Antibody variants against a pentapeptide repeat protein

Our target is a pentapeptide repeat-containing protein from Nostocaceae, with this sequence: MQNLSNQPVKSAHELKRKYEAGERDFRAAELSKADLQETYLEGVDLSGANLDAAKLSKADLSGANLSGVYLRKANLRGANLSGADLFKDKLVGADLSEADLRGADLRGANLNGANLNAAKYDSYTVFPEDFDPISAKMMQLEE

Our starting binder is an antibody Fv, with these heavy and light variable domains: VH: QITLKESGPTLVKPTQTLTLTCTFSGFSASQYVIGISWIRQPPGKALEWLASIRLRGGDIYNPSLKSRLTVTKDTSKNQVVLTMTNMDPVDTATYYCARTSRRVFDYWGQGTLVTVSS VL: DIQMTQSPSSLSTSVGDRVTITCRASQDIEKYLAWYQQKPGKAPKLLIYDANKLQSGVASRFSGSGSGTDFTFTISSLQPEDVATYFCQQIDDYPTTFGQGTKLEIK

Modelled complex:
């Protein structure tokens, strides 16, 4: 008998409710343009989710699995992405200003047009090939 | 110096639950990028990734085995615990825990052979 | 799941020889591939990550190349202590998967 919770999450309200109930598996969630500002989402698995144009300012996504996520033009200003897996993310035009990217894995991510001004990084942060955090005006922090 | 060691039973009967503990040292449980993974190797066969857990983050499971696996952590003891339900003779393998950084396994425990038989 | 196929399955050659082992992925994995060494009765050891980057503390005679679906691991001059099984791992997608290995022996 198949569990109906196998369906992808489709709203910010549903996501927040399930997270508070202890769920962490939100793979392939359909959250385009969702309002997730200042939301606690530590350690969630959102891999493959669609978060294009989502409002994620100051959200806590620390330690999250975000690999392969669509985040085109998403607002991640001041978000906590420390230790997040951002492998192959689609971040075209995303606002990551002031985000905490310490320890994040950004290999293969598409950062074209993204704003990384004042975003934090450290020696554990891994960037896409040919990306220069100094040119992007990021802030290097000590570990 | 970085060390990992697997401990638990070496013989399990079919249908029983396997519980393995990985005890690690030489790196901080508070580091964002550091995780522990469980990988097994059946005799003469390729390695198979089972699950990973970040010490400051969440867990992720091999989808083919997710219904049978639970990984938990106790960072105060520097331990990660794997639980695998409904063991079968095909699950006979050497089980490894490994430190995980950015999807690669840079330090491994010595492994423990778990035999599943009547 | 992404399948990794290695060749040859075994190889016997002489000290000082150049050794080449290949790994093929069932789909494009860009450069997201690692190589490991496993000596008999021991745990694997990471040698190379991201196709061609040498892990800290690993001898420079080991190297890797390739992208897409075809990858090559090379030992420039085989040493006696290099007797082991070598295998690749793709890290492009979950589940992360491994090649079945190449057993390397000295004549």
């Amino acid at each position: 008998m198949q569990n109906l919770s196998n369906q992808p999450v489709k709203s910010a309200h549903e996501l927040k409710r399930k997270y508070e109930a202890g769920e962490r598996d939100f793979r392939a969630a359909e959250l385009s343009k969702a309002d997730l500002q200042e939301t606690y989402l530590e350690g969630v698995d959102l891999s493959g989710a669609n978060l294009d144009a989502a409002k994620l300012s100051k959200a806590d996504l620390s330690g999250a699995n975000l690999s392969g996520v669509y985040l085109r033009k998403a607002n991640l200003r001041g978000a906590n992405l420390s230790g997040a897996d951002l492998f192959k993310d689609k971040l075209v035009g995303a606002d990551l200003s002031e985000a905490d990217l310490r320890g994040a894995d950004l290999r293969g991510a598409n950062l074209n047009g993204a704003n990384l001004n004042a975003a934090k990084y450290d020696s554990y942060t891994v960037f896409p090939e040919d990306f220069d955090p100094i040119s992007a005006k990021m802030m290097q922090l000590e570990e | 110096q970085i060390t990992l060691k697997e401990s638990g039973p070496t013989l399990v009967k079919p249908t029983q639950t396997l519980t393995l503990t990985c005890t690690f040292s030489g790196f901080s449980a508070s580091q964002y990028v550091i995780g522990i993974s469980w990988i097994r190797q059946p005799p003469g066969k390729a390695l198979e990734w089972l699950a990973s857990i970040r010490l400051r983050g969440g867990d992720i499971y091999n989808p083919s085995l997710k219904s049978r696996l639970t990984v938990t952590k106790d960072t105060s003891k520097n331990q990660v615990v794997l639980t695998m339900t409904n063991m079968d003779p095909v699950d006979t393998a050497t089980y490894y825990c490994a430190r995980t950084s950015r999807r690669v396994f840079d330090y491994w425990g010595q492994g423990t052979l778990v035999t599943v038989s009547s | 799941d992404i399948q990794m196929t290695q060749s040859p399955s075994s190889l016997s050659t002489s000290v000082g020889d150049r050794v080449t082992i290949t790994c093929r992925a069932s789909q494009d994995i860009e450069k997201y591939l690692a190589w490991y060494q496993q000596k008999p009765g021991k745990a694997p050891k990471l040698l190379i990550y991201d196709a061609n980057k040498l892990q800290s503390g690993v001898a420079s005679r080991f190297s890797g190349s390739g992208s897409g679906t075809d990858f090559t691991f090379t030992i420039s001059s085989l040493q006696p202590e290099d007797v082991a099984t070598y295998f690749c791992q793709q890290i492009d997608d979950y589940p992360t998967t491994f090649g079945q290995g190449t057993k390397l022996e000295i004549k």

I label antibody residues HC or LC, for heavy or light chain, and number them sequentially along each chain. Residues without a label belong to the target. Every structure and outcome here is computed, and none has been checked by experiment.

The site is a spread of loops. It offers exposed backbone around Gly63 and Gly83, aromatic rings at Phe87 and Tyr124, and a mix of charges, including Asp85, Asp105, Lys88 and Arg107. We compare each design with the baseline, the best design so far, which at first is the starting antibody.

Swap in HC Tyr32Pro and the antibody is predicted to bind much like the baseline. In CDR-H1, the tyrosine rests against Ser82 and Gly83, while proline rests against Gly83 and Gly103. The aromatic ring seems dispensable, but with nothing gained we keep it.

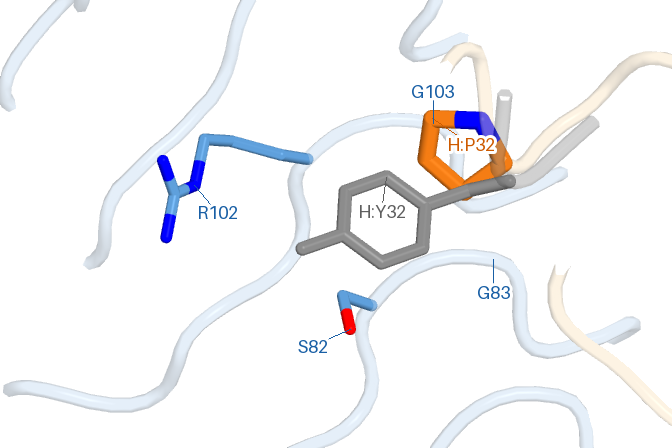
HC Tyr32Pro near Ser82, Gly83 and Gly103, with the old side chain gray, the new one orange and target residues blue. Only one of the repeated predictions is pictured each time, with dashes for its possible hydrogen bonds; the description keeps to bonds found in a majority of the models.

For HC Arg103Asn, predicted binding is lower. This CDR-H3 arginine forms a salt bridge with Asp85, hydrogen bonds to Ser67 and lies against Phe87. Asparagine only grazes Phe87, Asp105 and Arg107, presumably lacking the reach and charge to do those jobs.

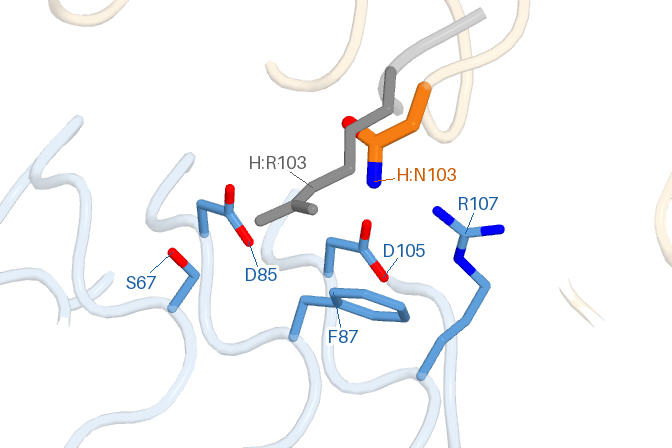
HC Arg103Asn with target Ser67, Asp85 and Phe87.

Computed affinity after HC Arg54Ser is essentially unchanged. The CDR-H2 arginine donates a hydrogen bond to the backbone of Gly63, whereas serine makes no lasting contact. Apparently that bond brings little net benefit.

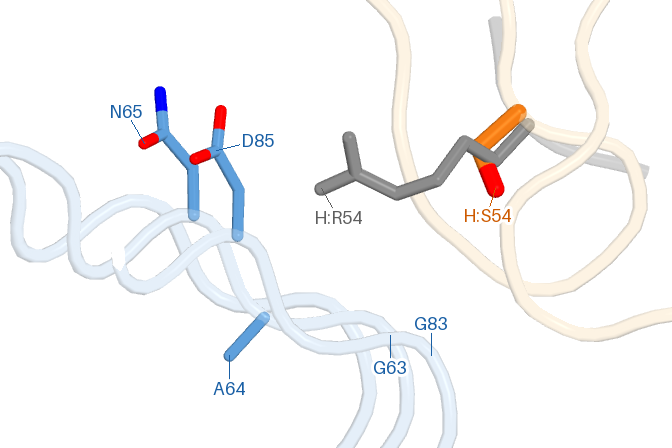
HC Arg54Ser with target Gly63, Ala64 and Gly83.

Carrying HC Arg56Leu, the antibody is expected to bind about as well as the baseline. Both side chains merely brush Gly63 from CDR-H2, so there seems to be little at stake in this exchange.

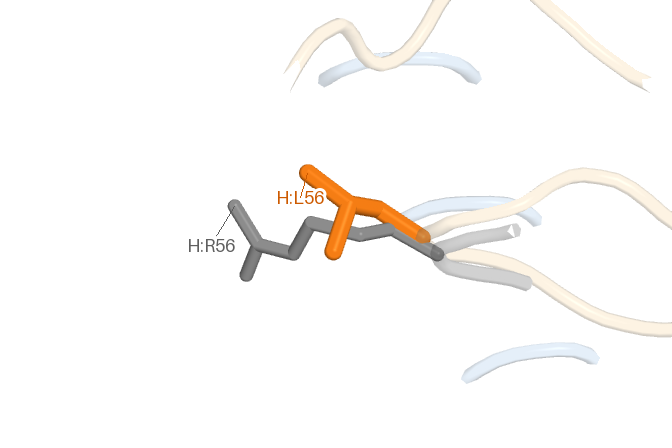
HC Arg56Leu, with no target residue near enough to be drawn.

In silico, the affinity of the LC Asp50Leu design falls far below the baseline. The CDR-L2 aspartate forms a salt bridge with Arg107, which leucine cannot do. Losing that pair is a plausible cause, but the variant cannot be placed reliably on the target, so we have no new contacts to inspect.

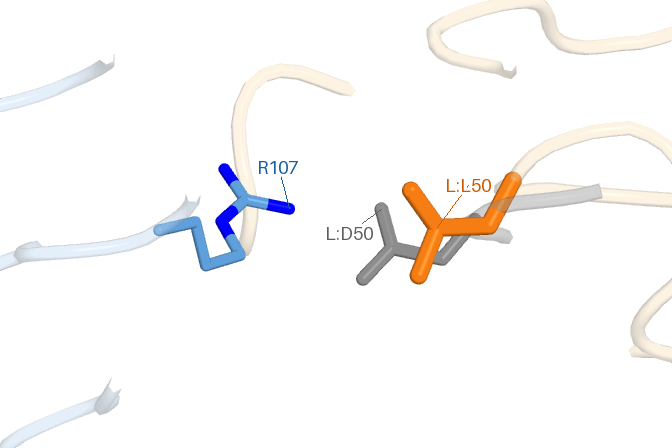
LC Asp50Leu with target Arg107.

Swap in LC Tyr32Phe and predicted binding stays about level. Either ring in this CDR-L1 position sits against Phe87 and Lys88, which suggests that the hydroxyl adds little here.

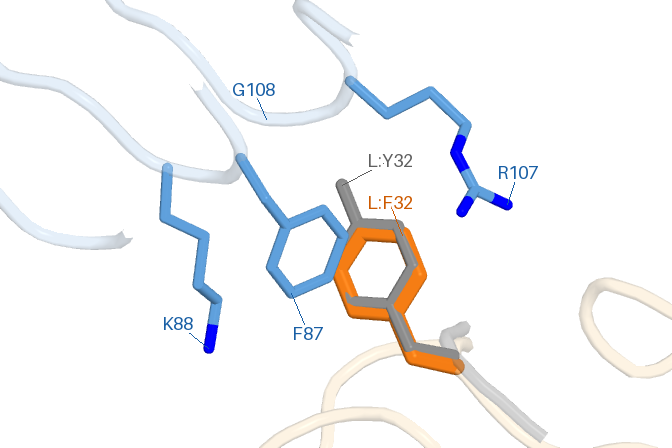
LC Tyr32Phe with target Phe87 and Lys88.

For HC Val33Leu/HC Arg102Asp, modelled binding is lower. In CDR-H1, valine touches Gly103 and Tyr124, while leucine meets Asp105 instead. In CDR-H3, aspartate keeps the hydrogen bond from its own backbone to Arg107, but loses the arginine's bond to the Tyr124 backbone and its contact with Val126. LC Asp92 gains some packing against Lys88. An acid near Asp105 may be unwelcome, though we cannot separate the two replacements.

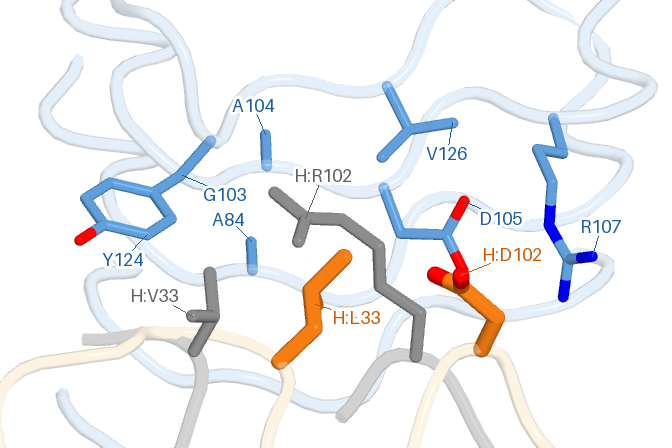
HC Val33Leu/HC Arg102Asp with target Gly103, Asp105, Arg107, Tyr124 and Val126.

Predicted affinity after HC Arg103Asn/LC Asp92Tyr is greatly reduced. The asparagine again gives up the contacts with Ser67, Asp85 and Phe87. In CDR-L3, tyrosine leans on Lys88 where aspartate forms a salt bridge. The drop exceeds that for HC Arg103Asn alone, so packing is probably a poor substitute for this charge pair.

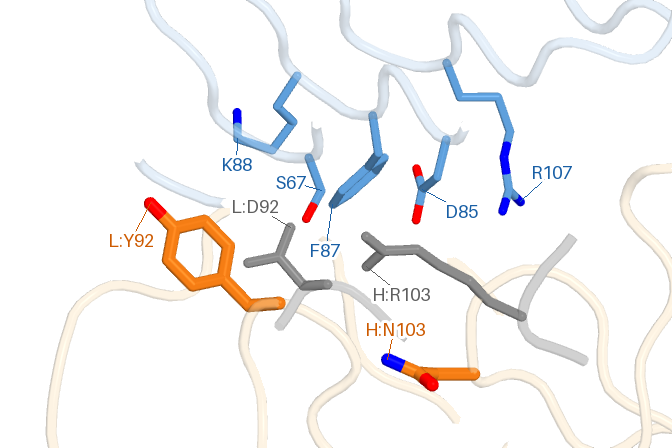
HC Arg103Asn/LC Asp92Tyr with target Ser67, Asp85, Phe87 and Lys88.

Carrying HC Ile60Tyr/LC Lys31Trp, the antibody is expected to bind more weakly than the baseline. In CDR-H2, isoleucine hardly reaches Asp45 and Asn65, and tyrosine settles against Asn65. In CDR-L1, tryptophan loses the lysine's salt bridge with Glu129 and finds no stable partner. Either replacement could be responsible.

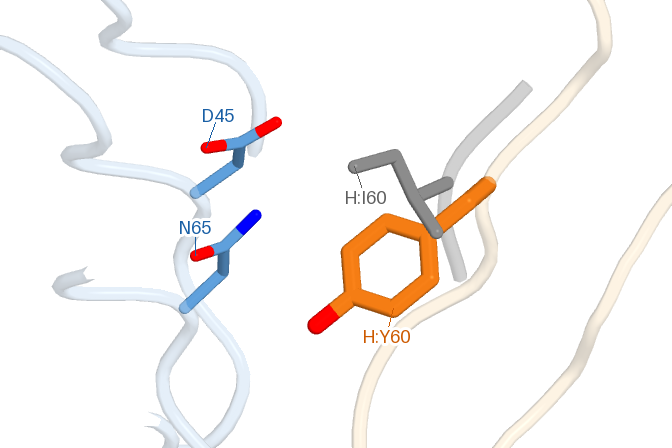
HC Ile60Tyr with target Asp45 and Asn65.

In silico, the affinity of LC Tyr32Leu/LC Asp92Ala declines sharply. This design removes both the ring that lies on Phe87 and Lys88 and one salt bridge to Lys88. Stripping two partners from that lysine may be the problem, but the modelled complex is too uncertain to tell us what the new side chains do.

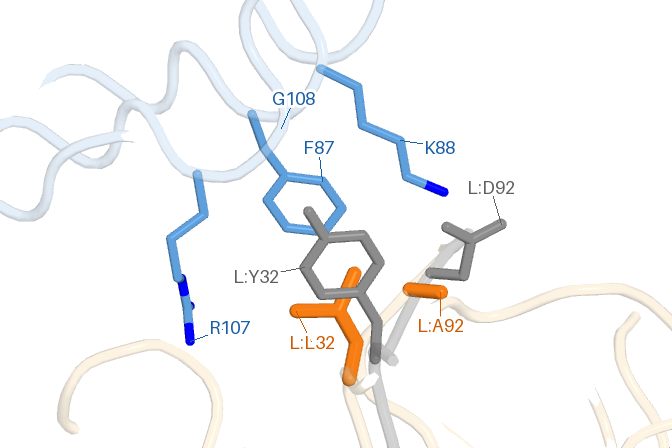
LC Tyr32Leu/LC Asp92Ala with target Phe87 and Lys88.

Swap in HC Arg54Lys and we have a stronger predicted binder. Where arginine bonds to the Gly63 backbone, lysine lies along Gly63 and hydrogen bonds to the backbones of Ala64 and Gly83. Some contacts lapse elsewhere: HC Gln31 with Tyr124, HC Tyr32 with Gly83, and HC Val33 with Gly103. Since serine does about as well as arginine, the gain likely comes from how lysine's compact amino group fits among backbone carbonyls. This design becomes the baseline.

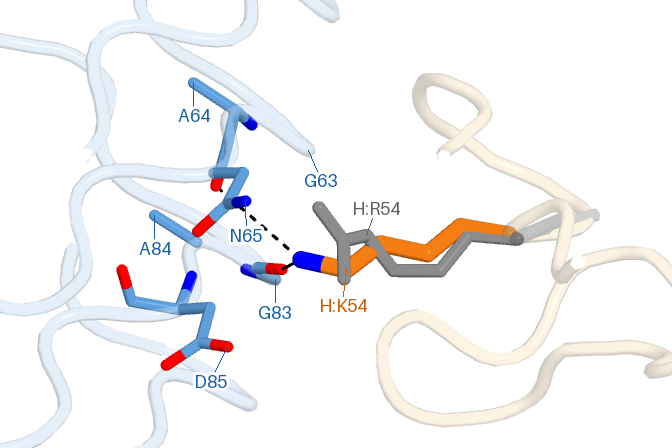
HC Arg54Lys with target Gly63, Ala64 and Gly83.

For HC Arg102His, computed binding is higher. Histidine preserves the hydrogen bonds with Arg107 and the Tyr124 backbone, stays against Val126, and adds packing on Asp105. Its ring seems to fit this spot while still supplying the bond to Tyr124 that aspartate lacks. We carry it forward alongside HC Lys54.

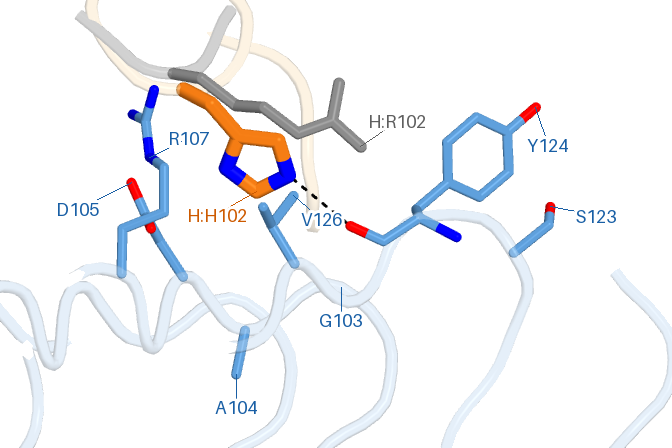
HC Arg102His with target Asp105, Arg107, Tyr124 and Val126.

Modelled affinity after HC Gly57Asp is much reduced. The CDR-H2 glycine skims Gly43 and Gly63, and aspartate skims Glu42 as well. Meanwhile, HC Gly58 loses its backbone-to-backbone hydrogen bond with Gly63, and LC Tyr32 loses contact with Arg107. The loop may need glycine's flexibility, and Glu42 may repel the new acid. The glycine stays.

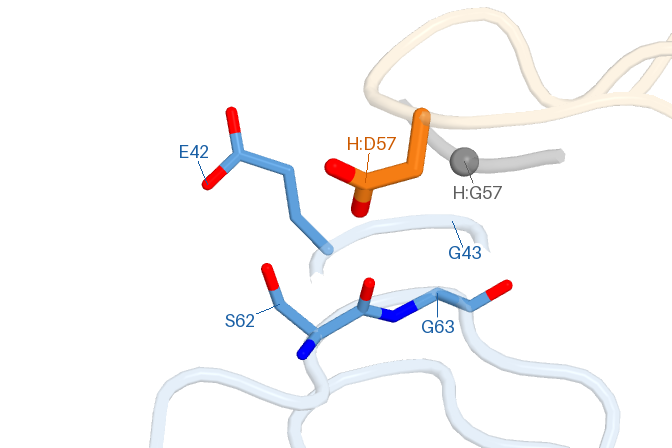
HC Gly57Asp with target Glu42, Gly43 and Gly63.

Carrying HC Val33Gly/HC Arg56Gln, the antibody is expected to bind more strongly than the baseline. In that baseline, valine rests on Gly103 and Tyr124, whereas glycine only just reaches Gly83 and Gly103. The arginine brushes Glu42 and Gly63, and glutamine only Gly63. HC Gln31 gains packing against Tyr124, perhaps because its loop can settle differently, but the contacts do not fully explain the gain. We credit neither replacement alone and take both into the baseline.

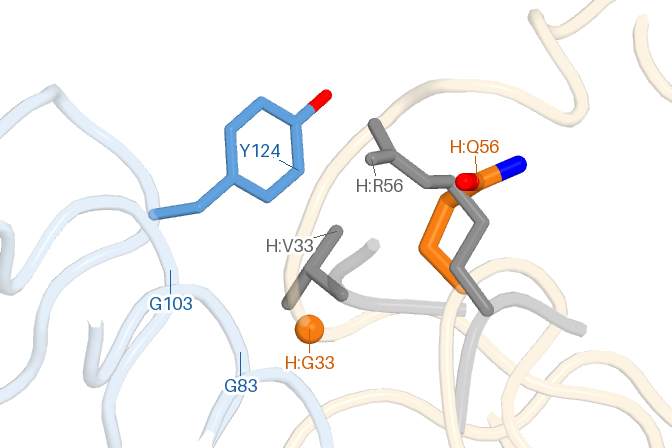
HC Val33Gly/HC Arg56Gln with target Gly83, Gly103 and Tyr124.

In silico, the affinity of HC Ile34Phe/HC Gly58Leu declines. In CDR-H1, phenylalanine contacts Tyr124 just as isoleucine does. In CDR-H2, leucine touches Arg24 but lacks the glycine's backbone bond to Gly63. HC Lys54 picks up a bond to the Gly63 backbone and LC Asp50 packs against Arg107, while HC Gln31 loses its packing on Tyr124 and framework HC Lys66 its salt bridge with Asp25. A displaced CDR-H2 is one possible cause, although the phenylalanine may contribute.

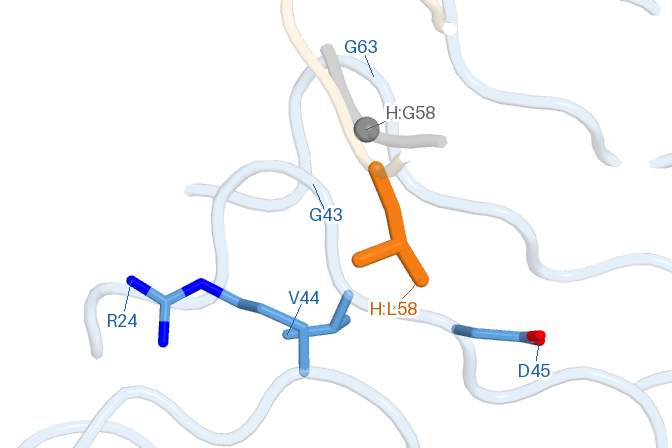
HC Gly58Leu with target Arg24, Gly43 and Gly63.

Swap in LC Lys31Asn and the antibody is predicted to bind like the baseline, which we keep. In this background the lysine scarcely reaches Glu129, and asparagine has no persistent contact, so there appears to be little to lose.

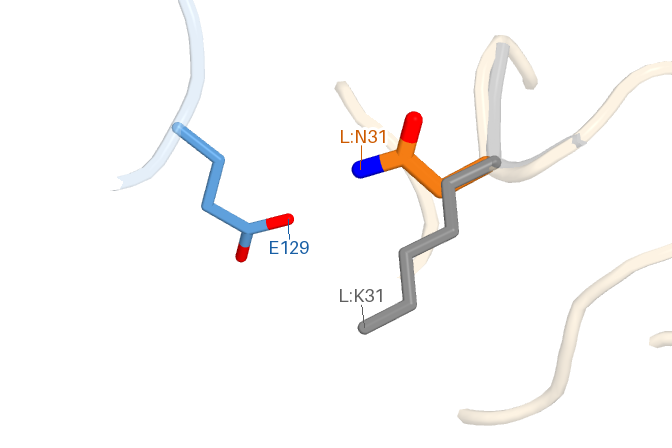
LC Lys31Asn with target Glu129.

For HC Gly58Glu/LC Tyr32Arg, predicted binding is far lower. Glutamate lies against Gly43, and the backbone bond to Gly63 is gone. Arginine still touches Phe87, but gives up the tyrosine's packing on Lys88 and its hydrogen bond to the Gly108 backbone. It also puts a positive charge beside Lys88, whose salt bridge with LC Glu30 disappears. Repulsion and the lost backbone pairing may both matter.

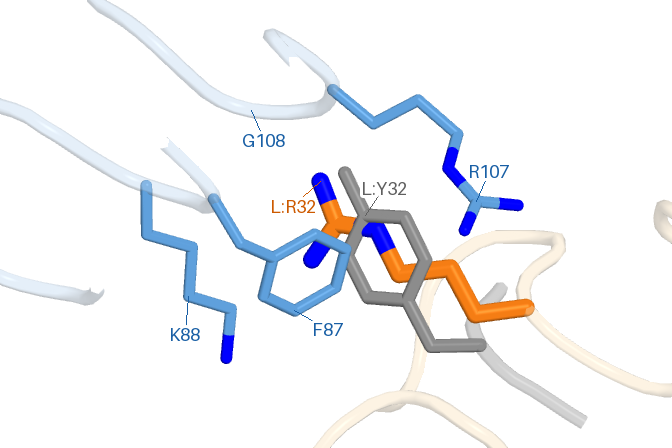
LC Tyr32Arg with target Phe87, Lys88 and Gly108.

The best design overall therefore carries HC Val33Gly/HC Arg54Lys/HC Arg56Gln/HC Arg102His. It is predicted to bind far better than the start, and its interface is modelled with confidence.

Here is its sequence: VH: QITLKESGPTLVKPTQTLTLTCTFSGFSASQYGIGISWIRQPPGKALEWLASIKLQGGDIYNPSLKSRLTVTKDTSKNQVVLTMTNMDPVDTATYYCARTSHRVFDYWGQGTLVTVSS VL: DIQMTQSPSSLSTSVGDRVTITCRASQDIEKYLAWYQQKPGKAPKLLIYDANKLQSGVASRFSGSGSGTDFTFTISSLQPEDVATYFCQQIDDYPTTFGQGTKLEIK

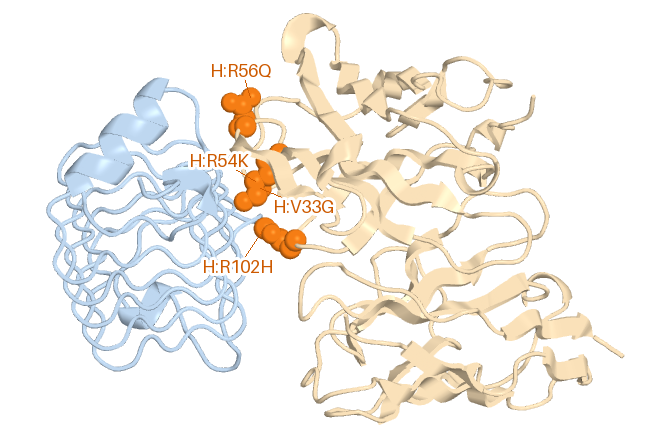
The whole final complex, with the target pale blue, the antibody pale orange and the side chains that differ from the start as orange spheres.

So what does this target want? On the heavy chain, the predictions favor hydrogen bonds to the target's exposed backbone: HC Lys54 to Ala64 and Gly83, HC Gly58 to Gly63, and HC His102 to Tyr124, with its ring against Asp105 and Val126. They also favor the long, positive HC Arg103, which pairs with Asp85 and lies on Phe87. HC Gly33 and HC Gln56 are supported only as a pair.

On the light chain, they favor acids facing the target's bases, most clearly LC Asp50 at Arg107, and also LC Asp92 at Lys88. An aromatic ring at LC position 32, either tyrosine or phenylalanine, suits Phe87 and Lys88.

The predictions argue against breaking the salt bridges to Asp85, Lys88 and Arg107, and against aspartate at HC position 57. Less certainly, because the evidence comes from paired replacements, they also discourage a bulky side chain at HC position 58, an acid at HC position 102, and a positive charge beside the target's Lys88.